# Mutational analysis of a minibinder against a Deltaproteobacteria EF-hand domain-containing protein

The target was an EF-hand domain-containing protein from a Deltaproteobacteria bacterium.

Target sequence: MSIIDLTNMAMEDTFEATILPKGEEAKLRLINIVTGTDKNNEAYMMPFFESVDDPYCKEFGDYLPLPNSDMSPKKLNDSKNRINSFLAAFDIDGSKEIVIEEVRGNEGWAILGIGTDQSDQPVNKISRYSSGQ

Starting binder sequence: MLKEIAREVLEVAREFAEKRGYKDFRPVAVSGEDIIAESDRGGRVNAVILKDGESFRISLQVEGEEVFAFDSDEPVSEEDLEELIEEIKEAL

Backbone model:
Amino acid sequence: MSIIDLTNMAMEDTFEATILPKGEEAKLRLINIVTGTDKNNEAYMMPFFESVDDPYCKEFGDYLPLPNSDMSPKKLNDSKNRINSFLAAFDIDGSKEIVIEEVRGNEGWAILGIGTDQSDQPVNKISRYSSGQ
Amino acid sequence: MLKEIAREVLEVAREFAEKRGYKDFRPVAVSGEDIIAESDRGGRVNAVILKDGESFRISLQVEGEEVFAFDSDEPVSEEDLEELIEEIKEAL
Repeated sequence: MSIIDLTNMAMEDTFEATILPKGEEAKLRLINIVTGTDKNNEAYMMPFFESVDDPYCKEFGDYLPLPNSDMSPKKLNDSKNRINSFLAAFDIDGSKEIVIEEVRGNEGWAILGIGTDQSDQPVNKISRYSSGQ
Repeated sequence: MLKEIAREVLEVAREFAEKRGYKDFRPVAVSGEDIIAESDRGGRVNAVILKDGESFRISLQVEGEEVFAFDSDEPVSEEDLEELIEEIKEAL
């Protein structure tokens, strides 16, 4: 005979997700990287983050188009710079193949902004990654 | 509109993830109004919608494999949206 007892679990003591302040540096944990291609068959990656210090913070991600030979010189340079900043911030070695499972859980700092999700609710976004050092 | 398309697509992906026992399928907003993504926390089911002007791409990925992709160069009618949703359900 099995029993489920929730009477001492404060079941109505829940929380709503929080949004971290715009323009402030936050410590983040990398929880996953999703990869894919856009309609032009150009590769991207999307790292997803959670706050290290605020477990109630809504998770969010970033969109990083991967460098390719069809990019303009400026777009290519901007892509490389943002990716290098992401890798440096999260202590990821970009000189070799990146194994997503091995970098999951890495921590880093970033300056955050605030955007909206598909339901017009606020969600954090990456303004820029903080350099390591 | 892209948000309406995204809402419908993400609901189907969410239902699929729940049927497979993939918990915690949550929206993850990714940079601006041109990108809509949702993923379960483990990254096993991902729904990504990318906008570029009037065109868009829908990508559904299960355990690292793209199981459905759709590209359009123009807005989708309500009838076309219904057909698209049925195609997605069949692919999943």

All structures and binding outcomes reported here were predicted by computation, and none was measured.

Round 1. Ser31Val+Gly43Glu left predicted affinity essentially unchanged, and the starting design remained the incumbent. Ser31, in the binder's first strand, had only grazed target Gly61, Asp62 and Tyr63, whereas valine rested against target Thr116 and Asp117. The loop residue Glu43 found no lasting partner. Binder Val30 lost contact with target Tyr63, and binder Ile36 with target Gln118, so gains and losses may have cancelled.

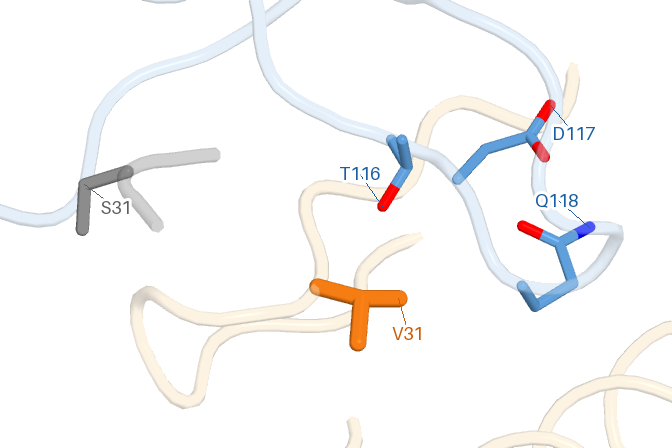
Ser31Val near target Thr116, Asp117 and Gln118, with the old binder overlaid on the new pose; in the close-ups, the old side chain is gray, the new one orange and target residues blue. Each close-up shows one of several predicted models, with close polar atoms joined by dashes; the text counts only contacts that most of the models share.

Round 2. Ser39Ala+Arg57Pro underperformed the incumbent in silico and was discarded. Ser39, in the binder's second strand, had lain against target Phe48. Arg57, in the fourth, had hydrogen-bonded to the backbone of target Thr37 and touched Asp38 and Lys39. The variant could not be placed reliably on the target. Proline cannot make that side-chain bond and tends to disrupt strands, making it a plausible cause, although its effect was not isolated.

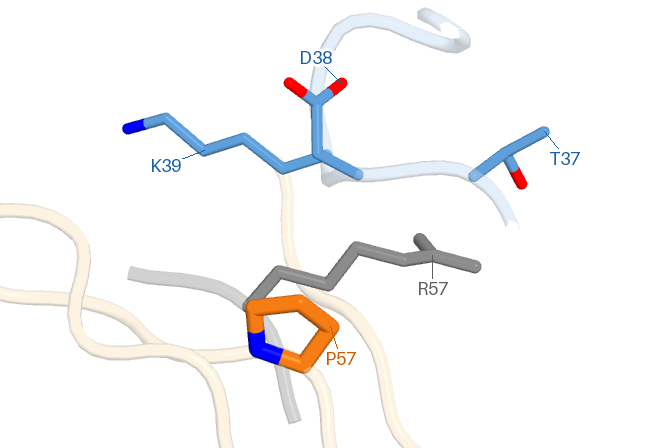
Arg57Pro beside target Thr37, Asp38 and Lys39.

Round 3. With Val30Met+Arg57Met, predicted affinity decreased, and the incumbent stood. Val30, in the first strand, had sat against target Met46, Gly61, Asp62 and Tyr63, but the variant yielded no dependable binding geometry. Methionine at 57 lacks the group that bonded to the target backbone, and at 30 it puts a long, flexible chain in place of a compact one. Either mutation could have been responsible.

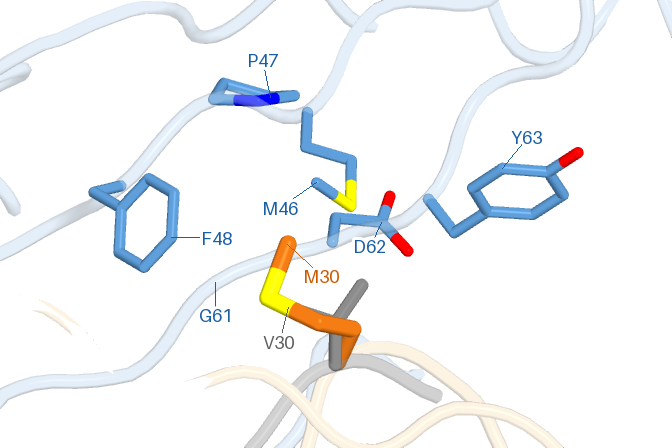
Val30Met among target Met46, Phe48, Gly61, Asp62 and Tyr63.

Round 4. Arg26Lys+Ile36Tyr raised predicted affinity substantially and became the incumbent. In a binder loop, Lys26 formed a salt bridge with target Glu59, where arginine had had no stable partner. In the second strand, Tyr36 kept isoleucine's contact with target Gln118 and extended it to Asp117, as might be expected of a broad ring with a polar tip. Lys3 and Arg7 of the binder's first helix also engaged Gln118, with Arg7 hydrogen-bonding to its backbone. These gains apparently outweighed the loss of binder Ala29's contact with target Val123 and binder Val30's with target Tyr63. The credit could not be divided between the mutations.

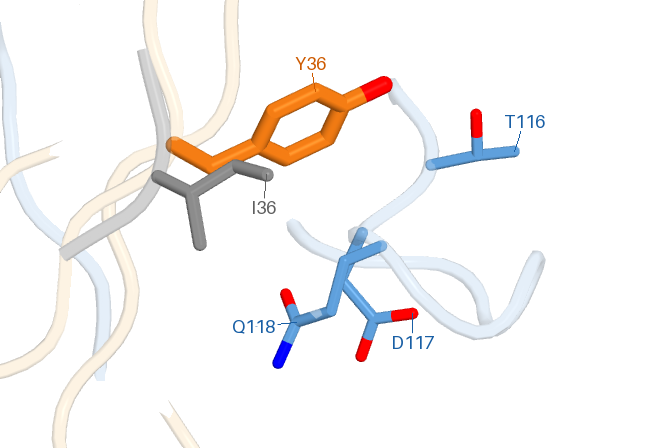
Ile36Tyr next to target Thr116, Asp117 and Gln118.

Round 5. Ala37Leu underperformed by a wide margin in silico and was not retained. Ala37, in the binder's second strand, had touched target Met46, and leucine reached Phe48 as well. The added hydrophobic contact did not account for the result. One interpretation is that the space over Met46 was already filled and the larger side chain crowded it.

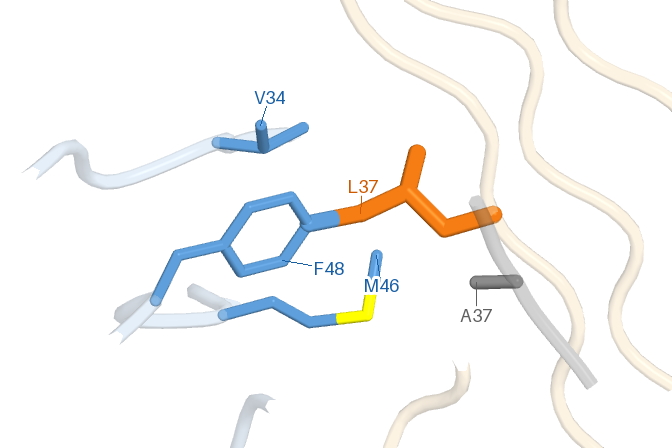
Ala37Leu facing target Val34, Met46 and Phe48.

Round 6. Val28Ile produced a large increase in predicted affinity and was carried forward. Both side chains at this first-strand position contacted target Phe48, Glu59 and Phe60, so no change of partners explained the gain. Isoleucine retains the β-branching that suits a strand, and its extra carbon probably filled the space against the two aromatic rings more completely.

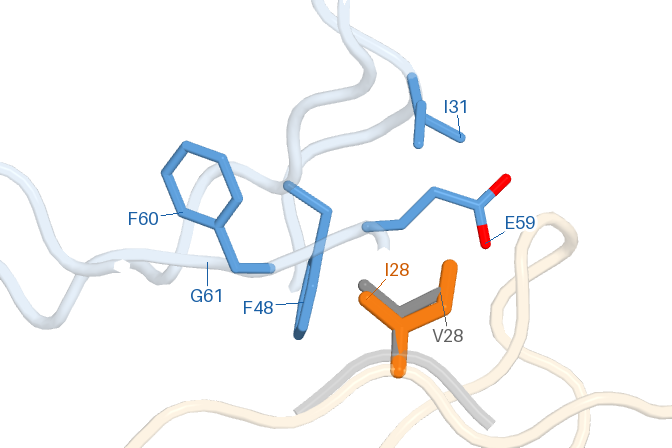
Val28Ile with target Ile31, Phe48, Glu59 and Phe60.

Round 7. For Arg7Tyr+Arg41Ala, predicted affinity fell sharply, and the incumbent was kept. Tyr7, in the first helix, only brushed target Gln118 and lacked arginine's bond to its backbone. The binder's loop residue Arg41 had lain against target Ile31 and formed salt bridges with Glu50 and Glu59, none of which alanine maintained. The binder shifted on the target, and its Asp73 lost a salt bridge to target Lys39. Both arginines may have helped fix the orientation, but they were not tested separately.

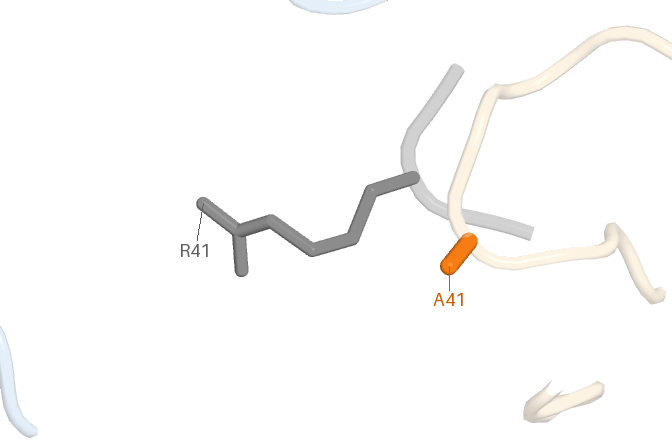
Arg41Ala, with the old binder overlaid on the new pose and no target residue near enough to be drawn.

Round 8. Ser31Glu+Asn46Asp markedly underperformed in silico and was dropped. In the incumbent, binder Ser31 hydrogen-bonded to the backbone of target Thr116, while glutamate made only glancing contact with target Lys125. Asp46, in the binder's third strand, touched target Val34 as asparagine had. Binder Ile28 separated from target Glu59 and Phe60, and the backbone hydrogen bond between binder Ala29 and target Gly61 disappeared. Added negative charge against an acidic surface may have loosened the first strand.

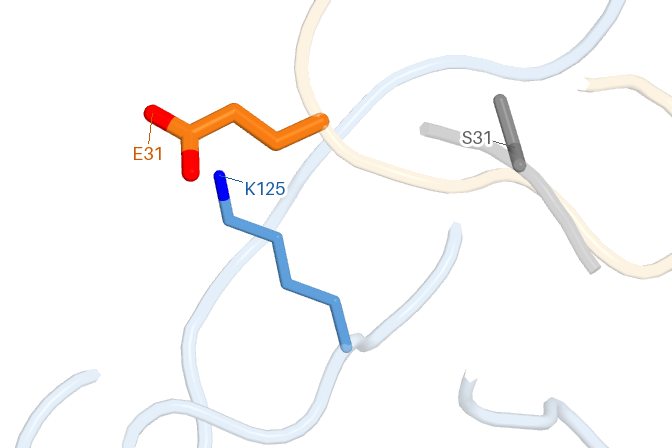
Ser31Glu near target Lys125, with the old binder overlaid on the new pose.

Round 9. Ala6Met caused a steep decrease in predicted affinity and was rejected. Methionine at this first-helix position made firm contact with target Gln118, which alanine had scarcely reached. However, binder Tyr36 lost target Asp117, and binder Lys26 lost its salt bridge to target Glu59. Extra bulk near Gln118 may have nudged the binder away from more useful interactions.

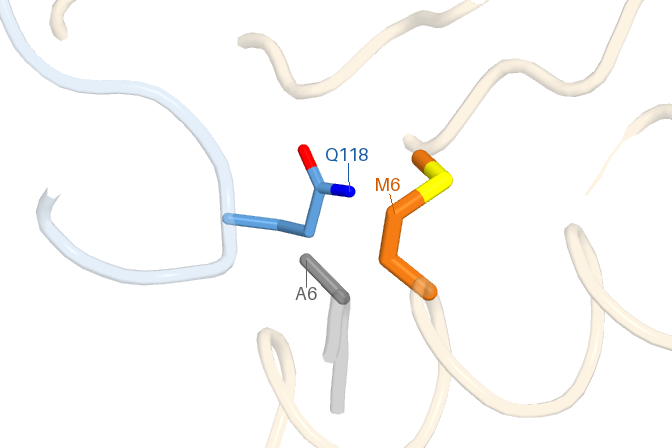
Ala6Met beside target Gln118.

Round 10. Arg57Leu greatly underperformed the incumbent in silico and was set aside. Leucine still lay against target Asp38 and Lys39 but could not hydrogen-bond to the Thr37 backbone. Binder Lys26, Leu50 and Ser55 lost their contacts with target Glu59, Tyr44 and Lys39, respectively. Binder Val30 regained target Tyr63 and binder Asn46 bonded to target Tyr44, evidently without compensating. This single mutation suggested that position 57 needs arginine's polar, positively charged tip, in keeping with the proline and methionine variants.

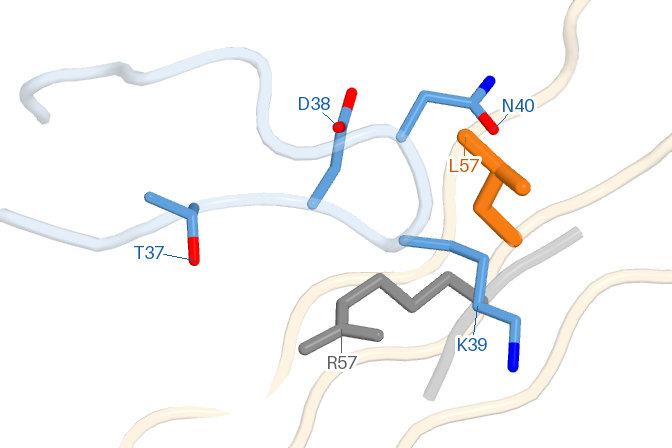
Arg57Leu along target Thr37, Asp38, Lys39 and Asn40.

Round 11. Predicted affinity decreased strongly with Arg7Leu+Ser39Trp, leaving the incumbent in place. No trustworthy model of the complex emerged. Leucine could not reproduce binder Arg7's bond to the backbone of target Gln118, and tryptophan may have been too large for the space that binder Ser39 occupied against target Phe48. Size alone would not explain the earlier result with alanine at 39, though that variant also carried Arg57Pro.

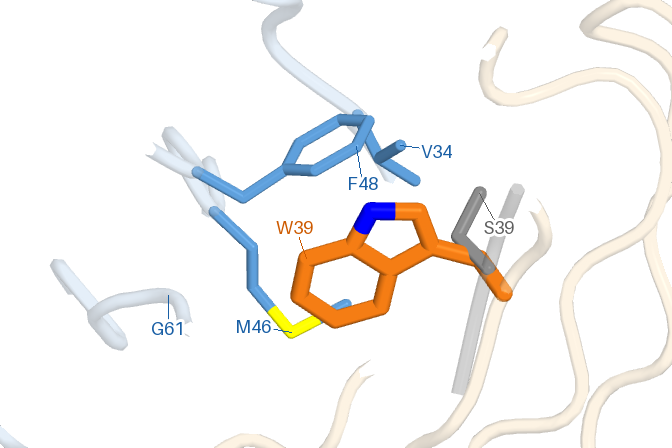
Ser39Trp facing target Val34, Met46, Phe48 and Gly61.

Round 12. Asp40Val lowered predicted affinity considerably and was not adopted. Neither residue at this binder loop position made persistent contact with the target, and the only other difference was a new contact between binder Ser31 and target Gly115. The contacts therefore left the result unexplained. Aspartate often stabilizes turns, so valine may have disturbed the loop that presents binder Arg41.

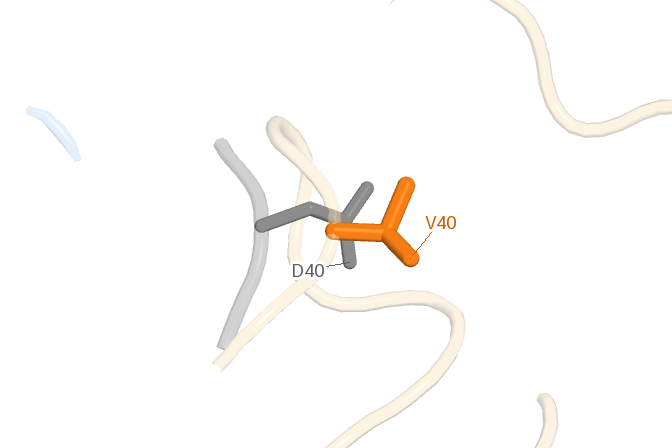
Asp40Val, with no target residue near enough to be drawn.

Round 13. Val30Leu+Gly42Asn outperformed the incumbent in silico and replaced it. Leu30 kept valine's contacts with target Met46, Phe48, Gly61 and Asp62 and also reached Tyr63, suggesting a fuller fit to this largely hydrophobic patch. Loop residue Gly42 had only skimmed target Asn32, whereas Asn42 hydrogen-bonded to target Arg104. Binder Arg41 added a backbone hydrogen bond to Arg104 while giving up its salt bridge to target Glu59. Either mutation, or both, could have supplied the gain.

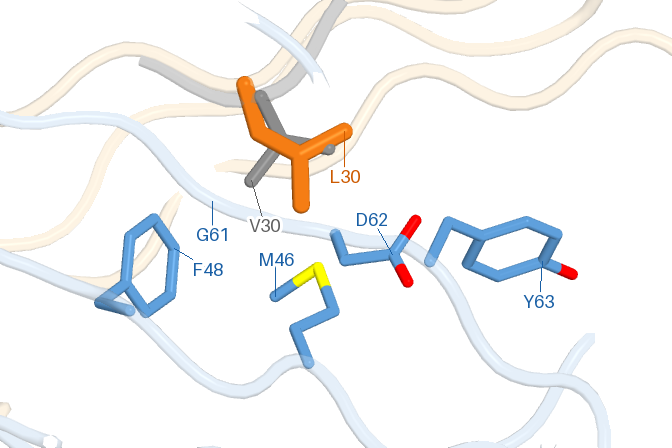
Val30Leu among target Met46, Phe48, Gly61, Asp62 and Tyr63.

Round 14. Tyr36Val+Ser55Ile brought a large decrease in predicted affinity and was discarded. Binder Tyr36 had covered target Asp117 and Gln118, and Ser55, in the fourth strand, had touched target Lys39. The variant's position on the target was too uncertain for contacts to be assigned. Valine was probably too short to replace the ring, and isoleucine may have suited the charged neighbor poorly, but these effects could not be distinguished.

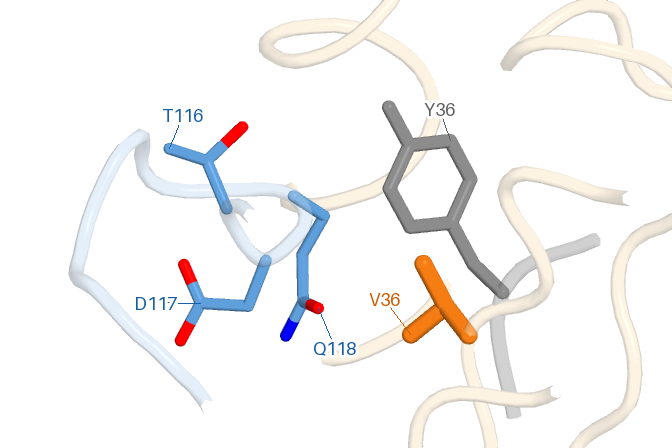
Tyr36Val near target Thr116, Asp117 and Gln118, with the variant overlaid on the earlier design's pose.

Round 15. Ser31Gln underperformed heavily in silico, and the incumbent was retained. Glutamine lay against target Gly115 and Thr116 but lacked serine's hydrogen bond to the Thr116 backbone. Binder Arg41 and Asn42 lost their bonds to target Arg104, and binder Ile28 left target Ile31, although Arg41 recovered target Glu59. Since the compact valine had been tolerated in an earlier background and both longer residues fared badly, length may have mattered more than charge here.

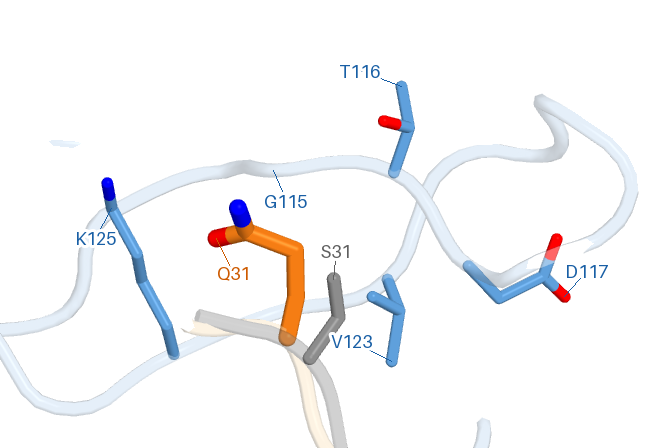
Ser31Gln with target Gly115, Thr116, Asp117, Val123 and Lys125.

Round 16. Gln61Asn decreased predicted affinity and was not carried forward. Gln61, in the binder's fourth strand, had hydrogen-bonded to the backbone of target Thr35. Asparagine offers the same amide on a shorter chain and made no sustained contact, presumably for lack of reach. Binder Lys26 also lost target Glu59, while binder Arg41 gained a salt bridge to that residue and a backbone hydrogen bond with target Asn32.

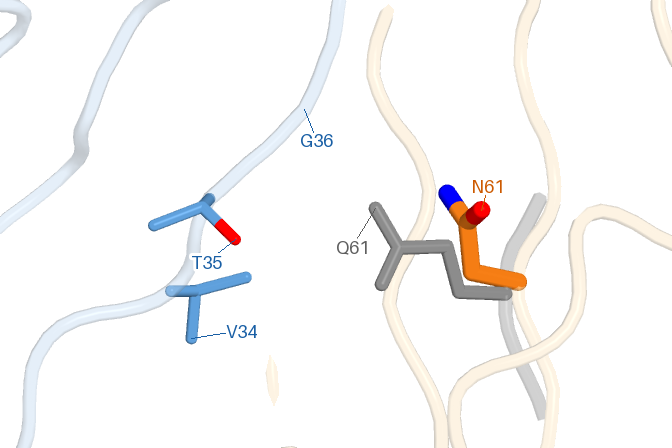
Gln61Asn opposite target Val34, Thr35 and Gly36.

Round 17. Leu10Asn+Tyr36His underperformed in silico, so the incumbent was unchanged. Leu10, in the binder's first helix, had rested on target Gln118, which asparagine hardly contacted. His36 kept Gln118 but no longer reached Asp117. Binder Lys3, Ala6 and Arg41 gained interactions with target Thr116, Gln118 and Glu59, respectively. These apparently did not offset the thinner coverage from the two mutated positions, whose individual effects remained unresolved.

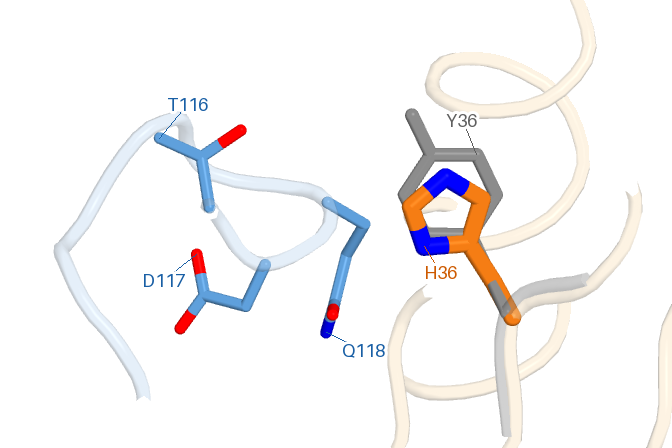
Tyr36His next to target Thr116, Asp117 and Gln118.

Round 18. With Arg41Asn+Asn46Asp, predicted affinity dropped steeply, and the variant was rejected. Asn41 only grazed target Ile31 and Asn32, forfeiting arginine's salt bridge to Glu50 and backbone bond to Arg104. Binder Asp46 still touched target Val34, but the hydrogen bonds from binder Ala29 to target Gly61 and from binder Asn42 to target Arg104 were lost. Both mutations made the binder more negative, which probably suited this acidic face poorly. The Ala29 bond was absent in both Asp46 variants, although that mutation was never tested alone.

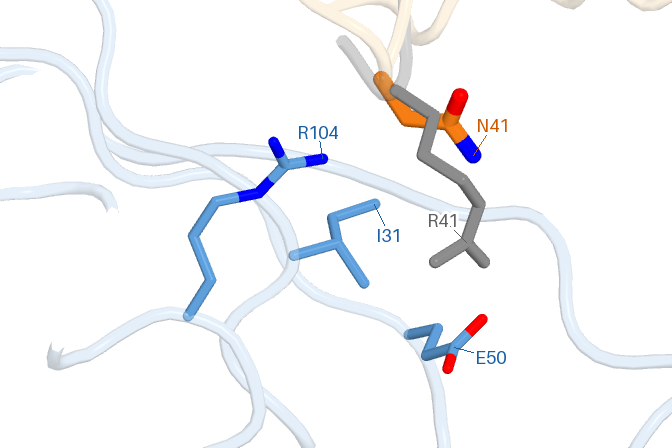
Arg41Asn with target Ile31, Glu50 and Arg104.

The best design was the incumbent from round 13, which carried Arg26Lys+Val28Ile+Val30Leu+Ile36Tyr+Gly42Asn. It far outperformed the starting design in silico, and its interface was predicted with confidence.

Final binder sequence: MLKEIAREVLEVAREFAEKRGYKDFKPIALSGEDIYAESDRNGRVNAVILKDGESFRISLQVEGEEVFAFDSDEPVSEEDLEELIEEIKEAL

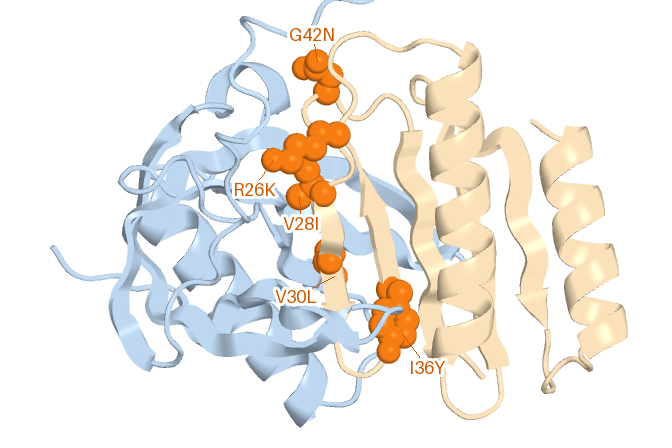
The whole final complex, with the target in pale blue, the binder in pale orange and side chains that differ from the starting design as orange spheres.

Overall, the predictions favored closely fitted aliphatic side chains over the target's Met46, Phe48, Phe60 and Tyr63 patch. Binder Ile28 and Leu30 filled this role, on either side of the backbone hydrogen bond from binder Ala29 to target Gly61. Ile28 was the only gain traced to a single mutation. The neighboring binder residues Ala37 and Ser39 appeared best kept small.

Around this center, the models favored polar side chains with sufficient reach. Binder Arg57 and Gln61 bonded to the target backbone at Thr37 and Thr35, Lys26 and Arg41 paired with target Glu59 and Glu50, and Asn42 bonded to target Arg104. The target's Thr116 to Gln118 segment was best served by a compact Ser31, a broad Tyr36, and the helix residues Arg7 and Leu10.

The predictions argued against added bulk at binder positions 6 and 37, long side chains at 31, shortening Gln61 and placing valine at loop position 40. Variants that removed Arg7, Arg41, Arg57 or Tyr36, or introduced Asp46, also underperformed in silico, although among these only Arg57 was tested alone. An extra contact did not by itself raise predicted affinity, and it often came with the loss of established interactions elsewhere.